An antibody Fv against Glutaredoxin.1

The starting design was an antibody Fv modelled against Glutaredoxin.1 from Actinomycetes, with its heavy chain lying mainly over loops of the target and its light chain against a neighbouring helix.

Target: MHDNDSDARVDRLTVYGASWCPDVRRSRALLDRTGIDYDYVDVEADSAAEERVRALQNGARRIPTLLWPDGSHLVEPSDDELSARLV

Starting design: VH: QVQLVQSGAEVKKPGSSVKVSCKASGGTFSDYAVSWVRQAPGQGLEYLGYIITKNGYTNYNEKFKGRVTITADKSTSTAYMELSSLRSEDTAVYYCARGSGGDFLDIFELDVWGQGTMVTVSS VL: DVVMTQSPLSLPVTLGQPASISCRSSQSLLDSDGNNQLNWFQQRPGQSPRRLIYKASNRDSGVPDRFSGSGSGTDFTLKISRVEAEDVGVYYCMQALRSLRTFGQGTKLEIK

Structure prediction before any mutation:
């Protein structure tokens, strides 16, 4: 059996970002308004998180990156895209 | 007062690359987004992308992804924009811009502009 | 993708008369702090752009009080109460909601 740990799983919606980024602040504000529980991870403080973000994006490091427990993710979503996923 | 001084005009052949510099003086260089904006002759302003000078994070307009690279050198307080695979439609004045304030939440403001660098792409 | 649309694209004005420029965004520019993230820039002939207005209605330092910005959400207006010869140039709106900015097409203000 071949396991690939690059497909790390999260227990709930996780937002990878950095506090200086307005796109991260915008997506978090949307999540906060909906009342959805999520984890926030600062990619500048956690090198493993930065590597995870790059793995999801073929080497890029765009933020926010949102990862769901089912392994699906969004990168830099519009509020419309994020809202549609939350339904 | 921070000032942005850009490198001089360039004439380039199609298929080559150009690298424009933007030197900041009279203020801090770290903790700002340095943005790059271009303007073709007689046309409007077009945003290319930015760099966060503290950590080197970049993001680019999708139209220019793969051809634009933005870098910064803290030791010289200079940001750079490199555009590769040049075409005649890349003929434009290229501007750098950034914020003048010290507030962390204002790092993306565009209230200080460089003088512009004319890049002409012709055979 | 936030698309910014200006009208008119050409604006001939008689000296001393008011001018009004419209800017519409494809998405609301209202952020979670209640600020409308819309900037206005002026570009005089042969010069770099100059920011006039930020957060829809705040004048930058040194900008004459004849310039005012208004609007909310998706619809914004720049007004010049009495146009002067030095106001000739191109005016741009820009969304500042997303880190990757986008500009409107520009409005060329001319003295007729």
């Amino acid at each position: 059996m071949h396991d690939n740990d690059s497909d790390a799983r999260v227990d709930r919606l996780t937002v990878y970002g950095a506090s200086w980024c307005p796109d991260v602040r915008r997506s978090r504000a949307l999540l906060d308004r909906t009342g959805i529980d999520y984890d926030y991870v600062d990619v500048e403080a956690d090198s493993a998180a930065e590597e995870r973000v790059r793995a999801l994006q073929n080497g890029a490091r765009r933020i926010p990156t949102l990862l769901w427990p089912d392994g699906s993710h969004l990168v830099e979503p519009s509020d419309d895209e994020l809202s549609a996923r939350l339904v | 007062q921070v000032q942005l001084v850009q490198s001089g005009a360039e004439v380039k052949k199609p298929g080559s690359s150009v690298k424009v510099s933007c030197k900041a003086s009279g203020g801090t260089f770290s903790d700002y987004a340095v943005s790059w904006v271009r303007q073709a002759p007689g046309q409007g302003l077009e945003y290319l992308g930015y760099i966060i000078t503290k950590n080197g994070y970049t993001n680019y307009n999708e139209k220019f992804k793969g051809r634009v690279t933005i870098t910064a050198d803290k030791s010289t307080s200079t940001a750079y924009m490199e555009l590769s695979s040049l075409r005649s439609e890349d003929t434009a004045v290229y501007y750098c811009a950034r914020g003048s304030g010290g507030d962390f939440l204002d790092i993306f403001e565009l209230d200080v502009w460089g003088q512009g660098t004319m890049v002409t792409v012709s055979s | 993708d936030v698309v910014m649309t200006q009208s008119p694209l050409s604006l001939p004005v008689t000296l001393g008369q008011p001018a009004s420029i419209s800017c519409r965004s494809s998405q609301s520019l209202l952020d979670s702090d209640g600020n409308n993230q819309l900037n206005w820039f002026q570009q005089r002939p042969g010069q770099s752009p100059r920011r006039l207005i930020y957060k829809a209605s705040n004048r930058d330092s040194g900008v004459p009080d004849r310039f005012s910005g208004s609007g909310s959400g998706t619809d914004f207006t720049l007004k010049i109460s009495r146009v002067e010869a030095e106001d000739v140039g191109v005016y741009y709106c820009m969304q500042a909601l997303r880190s990757l900015r986008t500009f409107g097409q520009g409005t060329k203000l001319e003295i007729k």

Numbering runs sequentially along each chain, not by an antibody scheme. Heavy-chain I52, Y57, F104 and F108 gathered around target W20, while the CDR-H2 loop made hydrogen bonds to target E44, R61, I63 and E76. The light-chain CDR-L3 loop covered target P22, D23 and R26. All structures and binding effects described here were computed, not measured. Each mutant was built from, and compared with, the best design up to that point, called the reference.

The first mutant carried light-chain R98D/S99K. The arginine had lain against target R26, a like charge, and the serine had rested on target P22 and hydrogen-bonded to D23. This was a far poorer predicted binder, with no reliable placement on the target. An aspartate near R26 looks attractive on charge alone, but any benefit may have been outweighed by forcing a long lysine into the serine's place.

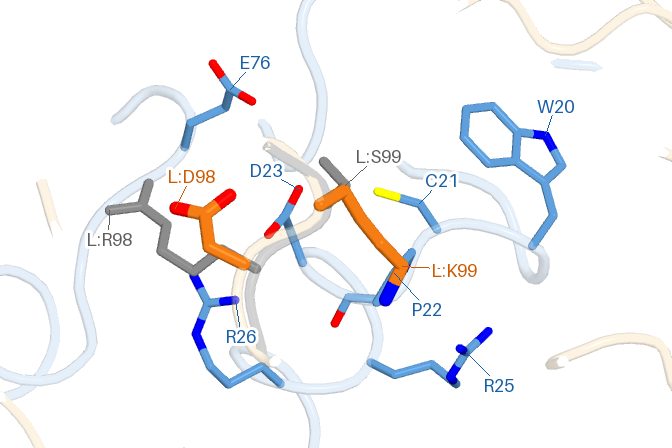
Light-chain R98D/S99K is overlaid on the reference pose near target P22, D23 and R26, with old side chains in gray, new ones in orange and target residues in blue. The close-ups each come from a single predicted structure, whose polar contacts are dashed; the description keeps to bonds found in a majority of the models.

Heavy-chain N55F/G56P replaced an asparagine that hydrogen-bonded to target E44 and a glycine whose backbone bonded to target R61. The modelled interface deteriorated, and the new contacts were uncertain. Phenylalanine cannot supply the side-chain hydrogen bond and proline restricts the backbone, so either could have disturbed this turn of CDR-H2.

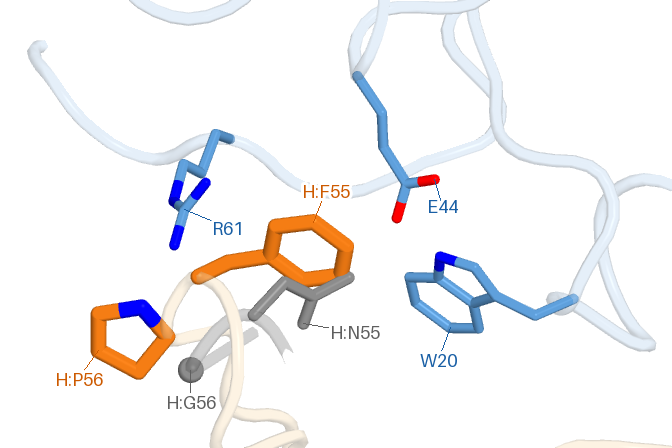
Heavy-chain N55F/G56P is shown with target W20, E44 and R61.

In heavy-chain I52D/G56Y, the same glycine changed along with the isoleucine lying against target W20. The pair was predicted to destabilize the complex. No dependable pose emerged, but putting a charge against the tryptophan ring plausibly cost some nonpolar contact.

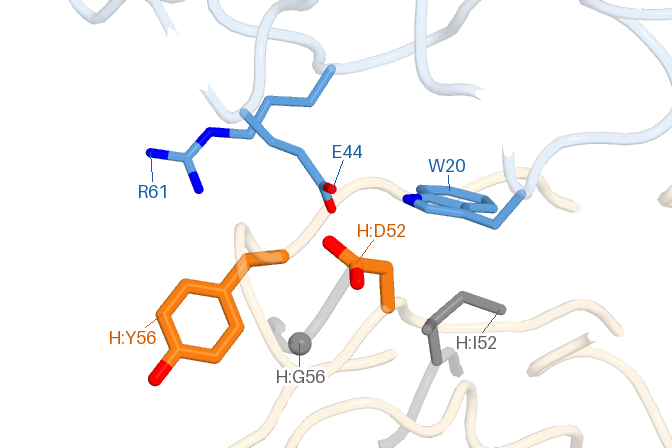
Heavy-chain I52D/G56Y appears beside target W20, E44 and R61.

Heavy-chain Y50L/I52F changed that isoleucine beside target W20 again, together with a tyrosine that had no persistent target contact. The modelled interface deteriorated sharply, leaving the pose unresolved. Both new residues were hydrophobic, which suggests that shape, or support for the surrounding loops, also mattered here.

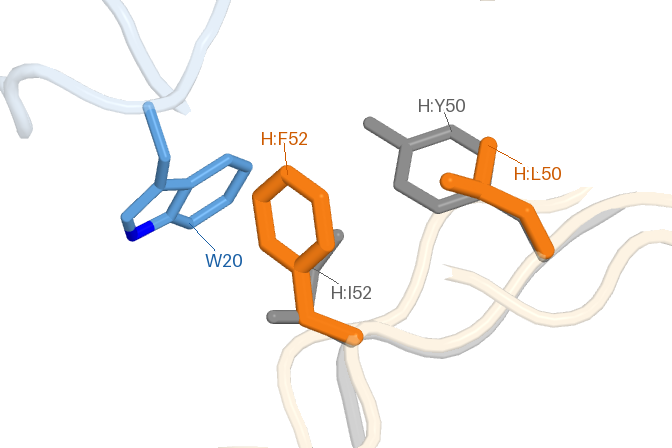
Heavy-chain Y50L/I52F is superimposed on the reference pose next to target W20.

Heavy-chain G56D was then paired with light-chain A96G. The glycine had made its backbone bond to target R61, whereas the alanine had no lasting contact. The mutant was a far better predicted binder and became the reference. The new aspartate only brushed target R61, and the new glycine only brushed target P22. The larger change was around target R62, which gained hydrogen bonds from heavy-chain Y57, N59 and the T58 backbone and was no longer close to the positive heavy-chain K65. The benefit may therefore have come from a resettling of the loops, though neither replacement was tested alone.

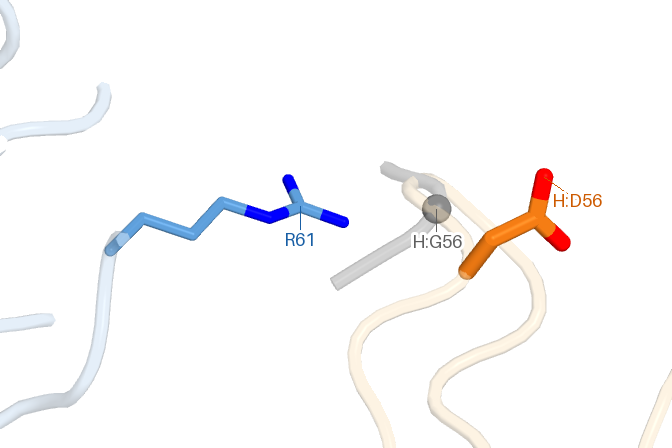
Heavy-chain G56D is shown with target R61.

Heavy-chain N59E/F108V altered an asparagine now bonded to target R62 and a CDR-H3 phenylalanine spanning target W20 and P22. These replacements were predicted to destabilize the complex severely, and the Fv could not be placed with any certainty. Valine probably covered too little of the two target rings, and glutamate may have been repelled by nearby target E76.

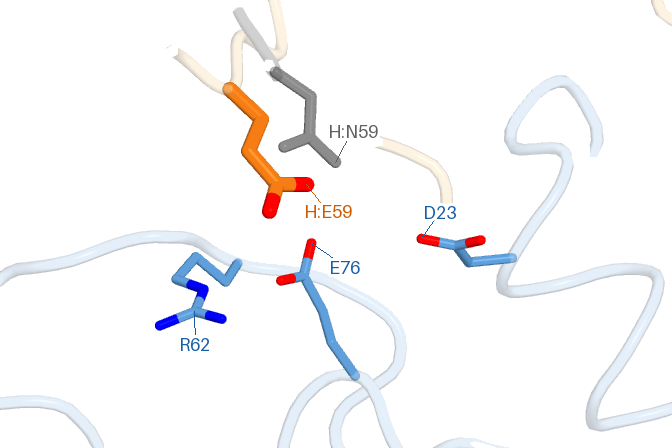
Heavy-chain N59E is drawn with target D23, R62 and E76.

Another mutant combined heavy-chain N55D/F108P with light-chain L97N. The asparagine had bonded to target E44 and, through its backbone, R61; the phenylalanine had covered target W20 and P22; and the leucine had leaned on target R26. The result was a much poorer predicted binder without a clear pose. An acid facing E44 and the loss of nonpolar packing were both plausible causes.

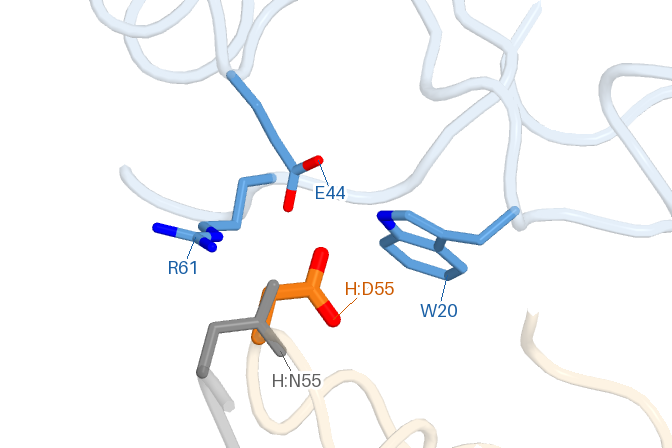
Heavy-chain N55D appears with target W20, E44 and R61.

Heavy-chain L105I came with light-chain S32M. The leucine had grazed target S19 and R25, and the serine, in CDR-L1, had sat against target A29. The modelled interface improved, and both replacements were carried forward. Isoleucine kept the same glancing contacts, while methionine stretched along the target helix over R25, R28 and A29. A flexible nonpolar side chain suits alanine and the hydrocarbon stems of arginines, making methionine the likelier contributor, although its effect was not isolated.

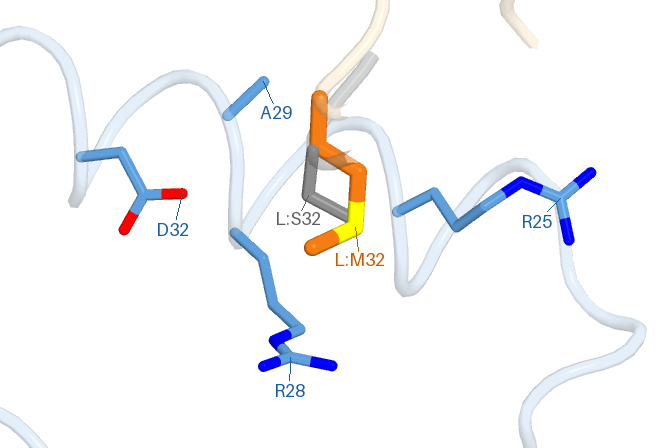
Light-chain S32M is shown with target R25, R28, A29 and D32.

Heavy-chain F108D with light-chain L97W revisited the phenylalanine on target W20 and P22 and the leucine on target R26. The combination was predicted to destabilize the complex greatly. Yet the aspartate formed a salt bridge with target R25, the tryptophan still lay on R26, and other heavy-chain residues came into contact with W20 and P22. Meanwhile, light-chain M32 lost its packing with target R28, and light-chain R98 with target R26. The new contacts apparently could not repay these losses and the missing phenylalanine ring.

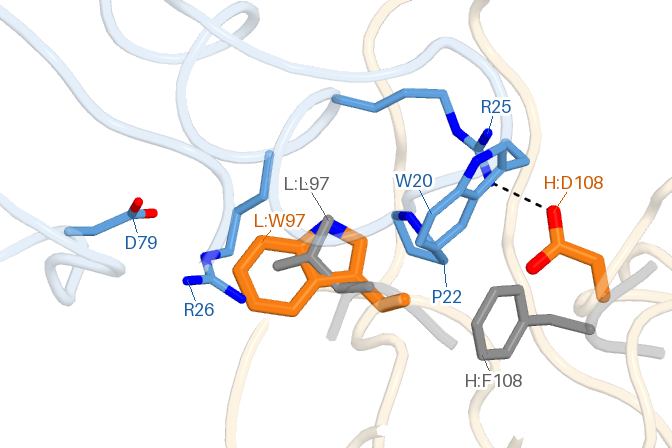
Heavy-chain F108D and light-chain L97W are drawn with target W20, P22, R25 and R26.

Next came heavy-chain N59D with light-chain S99G. In this reference the asparagine bonded to both target R62 and E76, and the serine still engaged target P22 and D23. The modelled interface deteriorated badly, and no trustworthy arrangement was found. Aspartate and glycine both lack a side-chain hydrogen-bond donor, which may have left the target's acidic groups unsatisfied.

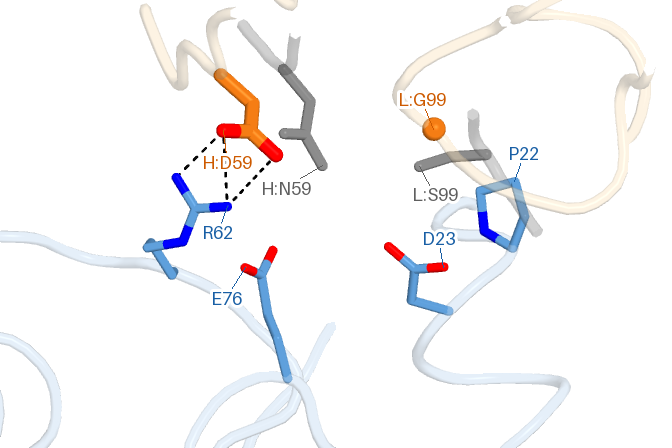
Heavy-chain N59D and light-chain S99G appear with target P22, D23, R62 and E76.

Heavy-chain T58W and light-chain S99V replaced the threonine whose backbone bonded to target R62 and the serine at target P22 and D23. This mutant was a far poorer predicted binder. Tryptophan lay against target R61, and valine touched P22 and D23 without hydrogen bonding. The Fv shifted, gaining salt bridges from heavy-chain E62 to target R62 and from light-chain R98 to target D23. However, heavy-chain Y57 let go of R62, and heavy-chain N55 lost its backbone bond to R61. The original network seems to have been worth more than the new charge pairs.

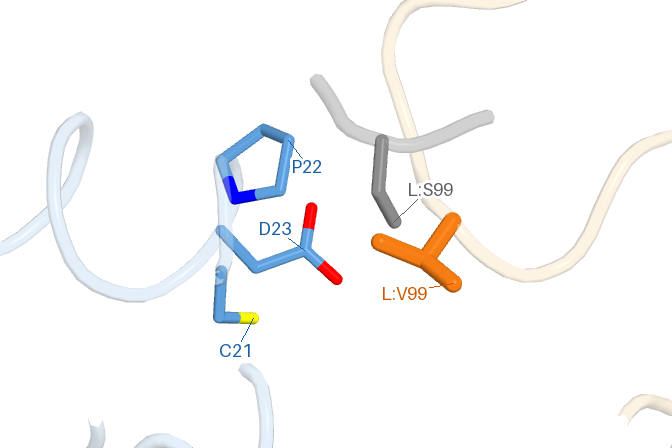
Light-chain S99V is shown with target C21, P22 and D23.

Heavy-chain T58E/N59V with light-chain L97F changed the threonine bonded to target R62, the asparagine linking target R62 and E76, and the leucine on target R26. A large deterioration of the modelled interface followed, with the contacts too uncertain to read. Valine's inability to reproduce the asparagine's hydrogen bonds offered one explanation.

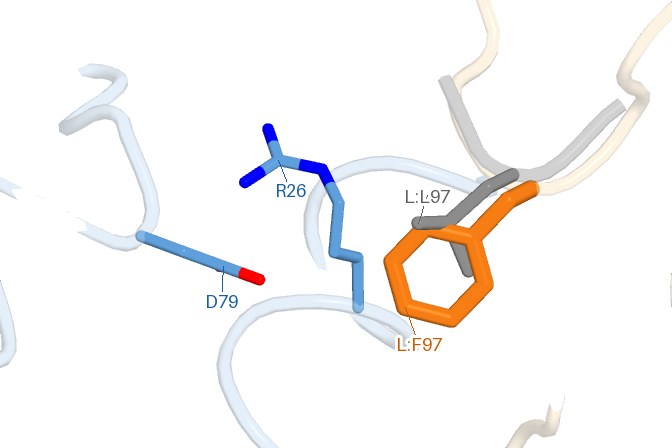
Light-chain L97F is overlaid on the reference pose near target R26 and D79.

Heavy-chain F104G was combined with light-chain A56V/R98S. The phenylalanine had touched target W20, the alanine had no regular target partner, and the arginine had lain against the positive target R26. Together the replacements were predicted to stabilize the complex, and the mutant became the reference. Neither glycine nor valine kept up a target contact, but the serine hydrogen-bonded to R26, and light-chain Q27 gained a bond to target D79. Exchanging repulsion for a hydrogen bond was a plausible source of the gain, though the individual effects were not separated. Heavy-chain F104 was evidently dispensable in this combination.

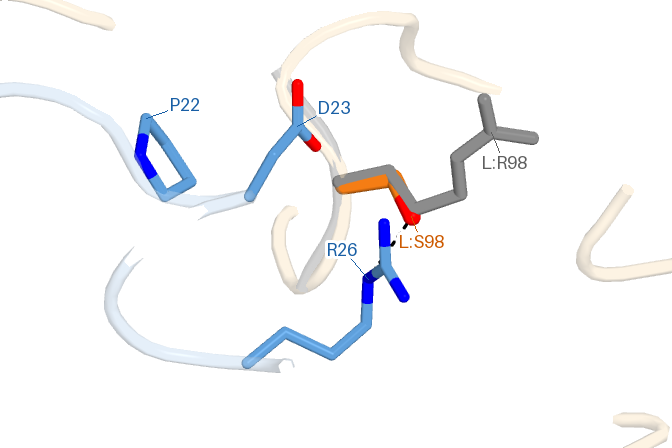
Light-chain R98S is drawn with target P22, D23 and R26.

Light-chain G96V/S99R enlarged a glycine that skimmed target P22 and the serine that met P22 and bonded to target D23. It made a much poorer predicted binder whose position remained ill defined. CDR-L3 probably had little room for extra bulk so close to the start of the helix.

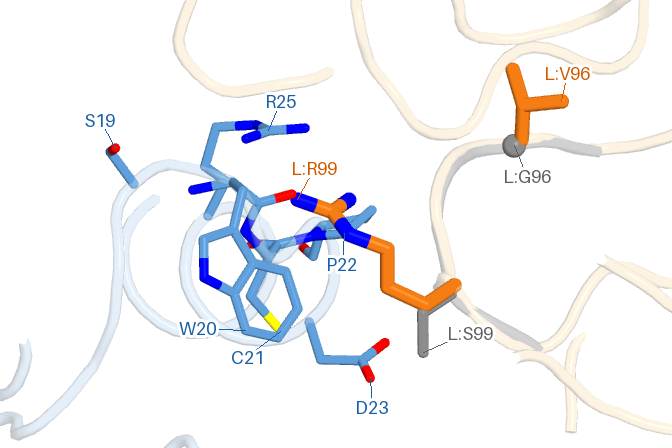
Light-chain G96V/S99R is superimposed on the reference pose beside target W20, P22 and D23.

Heavy-chain Y57F was tried with light-chain D33S. The tyrosine had nestled among target W20, R61, R62 and I63, hydrogen-bonding to R62 and the I63 backbone, while the aspartate had only just reached target R25. The modelled interface deteriorated steeply and gave no reliable pose. Phenylalanine keeps the ring but lacks the hydroxyl, which points to the tyrosine's hydrogen bonding, although removing a negative charge near R25 may also have mattered.

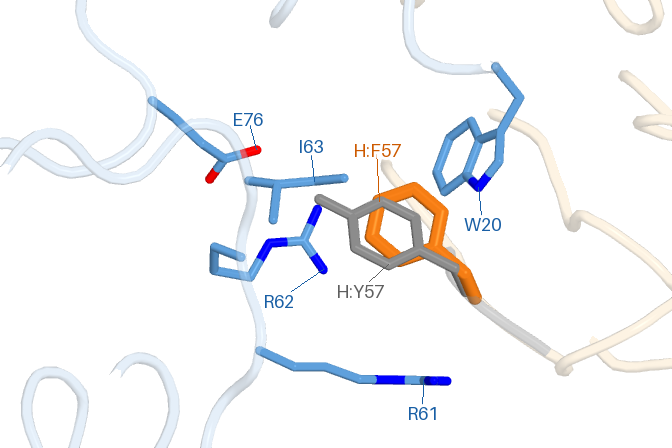
Heavy-chain Y57F is overlaid on the reference pose among target W20, R61, R62 and I63.

Heavy-chain F108A with light-chain L97T/S99Y replaced the phenylalanine over target W20 and P22, the leucine on target R26 and the serine bonded to target D23. The set was predicted to destabilize the complex strongly. With the pose uncertain, no contact could be singled out, but shrinking the nonpolar residues while enlarging the serine probably spoiled the fit.

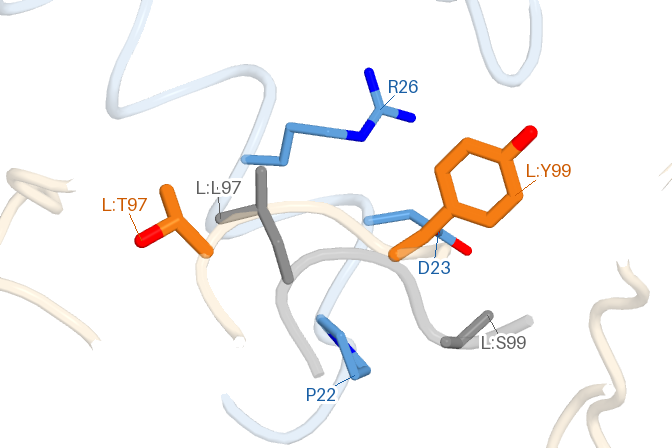
Light-chain L97T/S99Y appears with target P22, D23 and R26.

Heavy-chain Y57Q and light-chain S98G changed the tyrosine lodged between target W20 and the R61 to I63 loop, and the serine bonded to target R26. The outcome was a far poorer predicted binder. Glutamine made only faint contact with that loop and target E76, as did glycine with target P22, D23 and R26. Heavy-chain N55 also lost its bond to target E44, and heavy-chain N59 its bonds to target R62 and E76, suggesting that the tyrosine had helped hold its neighbours in place.

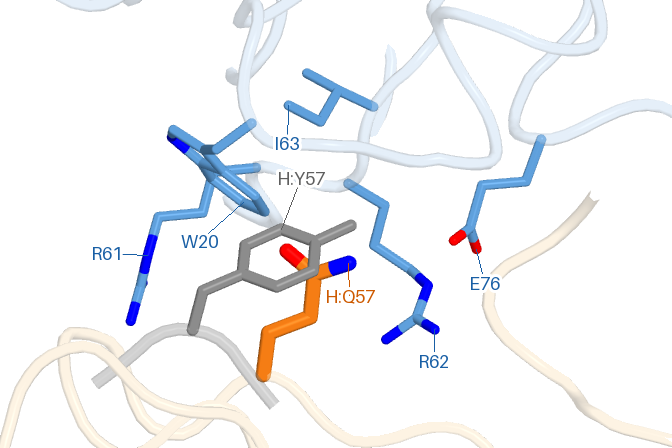
Heavy-chain Y57Q is shown with target W20, R61, R62, I63 and E76.

The best design overall carried heavy-chain G56D/F104G/L105I and light-chain S32M/A56V/A96G/R98S. It was a far better predicted binder than the starting design, with a well-defined modelled interface.

Final design: VH: QVQLVQSGAEVKKPGSSVKVSCKASGGTFSDYAVSWVRQAPGQGLEYLGYIITKNDYTNYNEKFKGRVTITADKSTSTAYMELSSLRSEDTAVYYCARGSGGDGIDIFELDVWGQGTMVTVSS VL: DVVMTQSPLSLPVTLGQPASISCRSSQSLLDMDGNNQLNWFQQRPGQSPRRLIYKVSNRDSGVPDRFSGSGSGTDFTLKISRVEAEDVGVYYCMQGLSSLRTFGQGTKLEIK

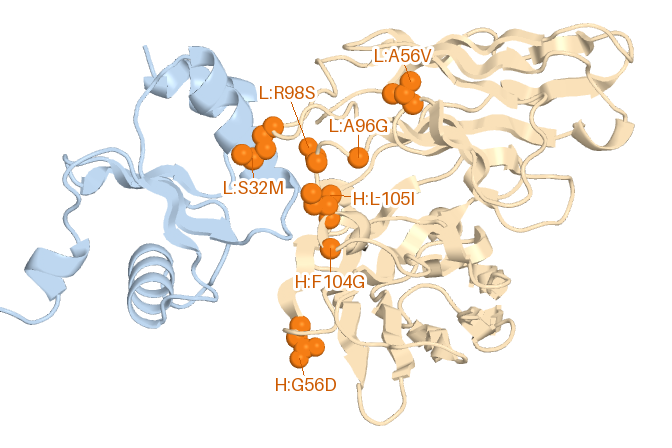
The whole final complex is shown with the target in pale blue, the binder in pale orange and the side chains that differ from the start as orange spheres.

The predictions favored nonpolar cover for target W20 and P22, surrounded by well-placed hydrogen bonds. Heavy-chain I52, Y57, I107 and F108 supplied that cover in the final design, with an aromatic ring preferred at 108 and tyrosine at 57, where it also bonded to target R62 and I63. Neutral amides at heavy-chain 55 and 59 suited target E44, R62 and E76, while the backbones of heavy-chain D56 and T58 engaged target R61 and R62. Along the helix, the preferred light-chain residues were a small serine at 99 for target D23, leucine at 97 and a neutral polar residue at 98 for target R26, and a flexible nonpolar side chain at 32 for target R25, R28 and A29.

The predictions disfavored mutants that added bulk or removed the hydroxyl at light-chain 99, put acids at heavy-chain 52, 55 or 59, or gave up heavy-chain Y57 or F108. Because replacements always came in groups, these preferences remain inferences. Taken together, they favored keeping the central packing and hydrogen bonds intact, even over new salt bridges, while adjusting the residues around them.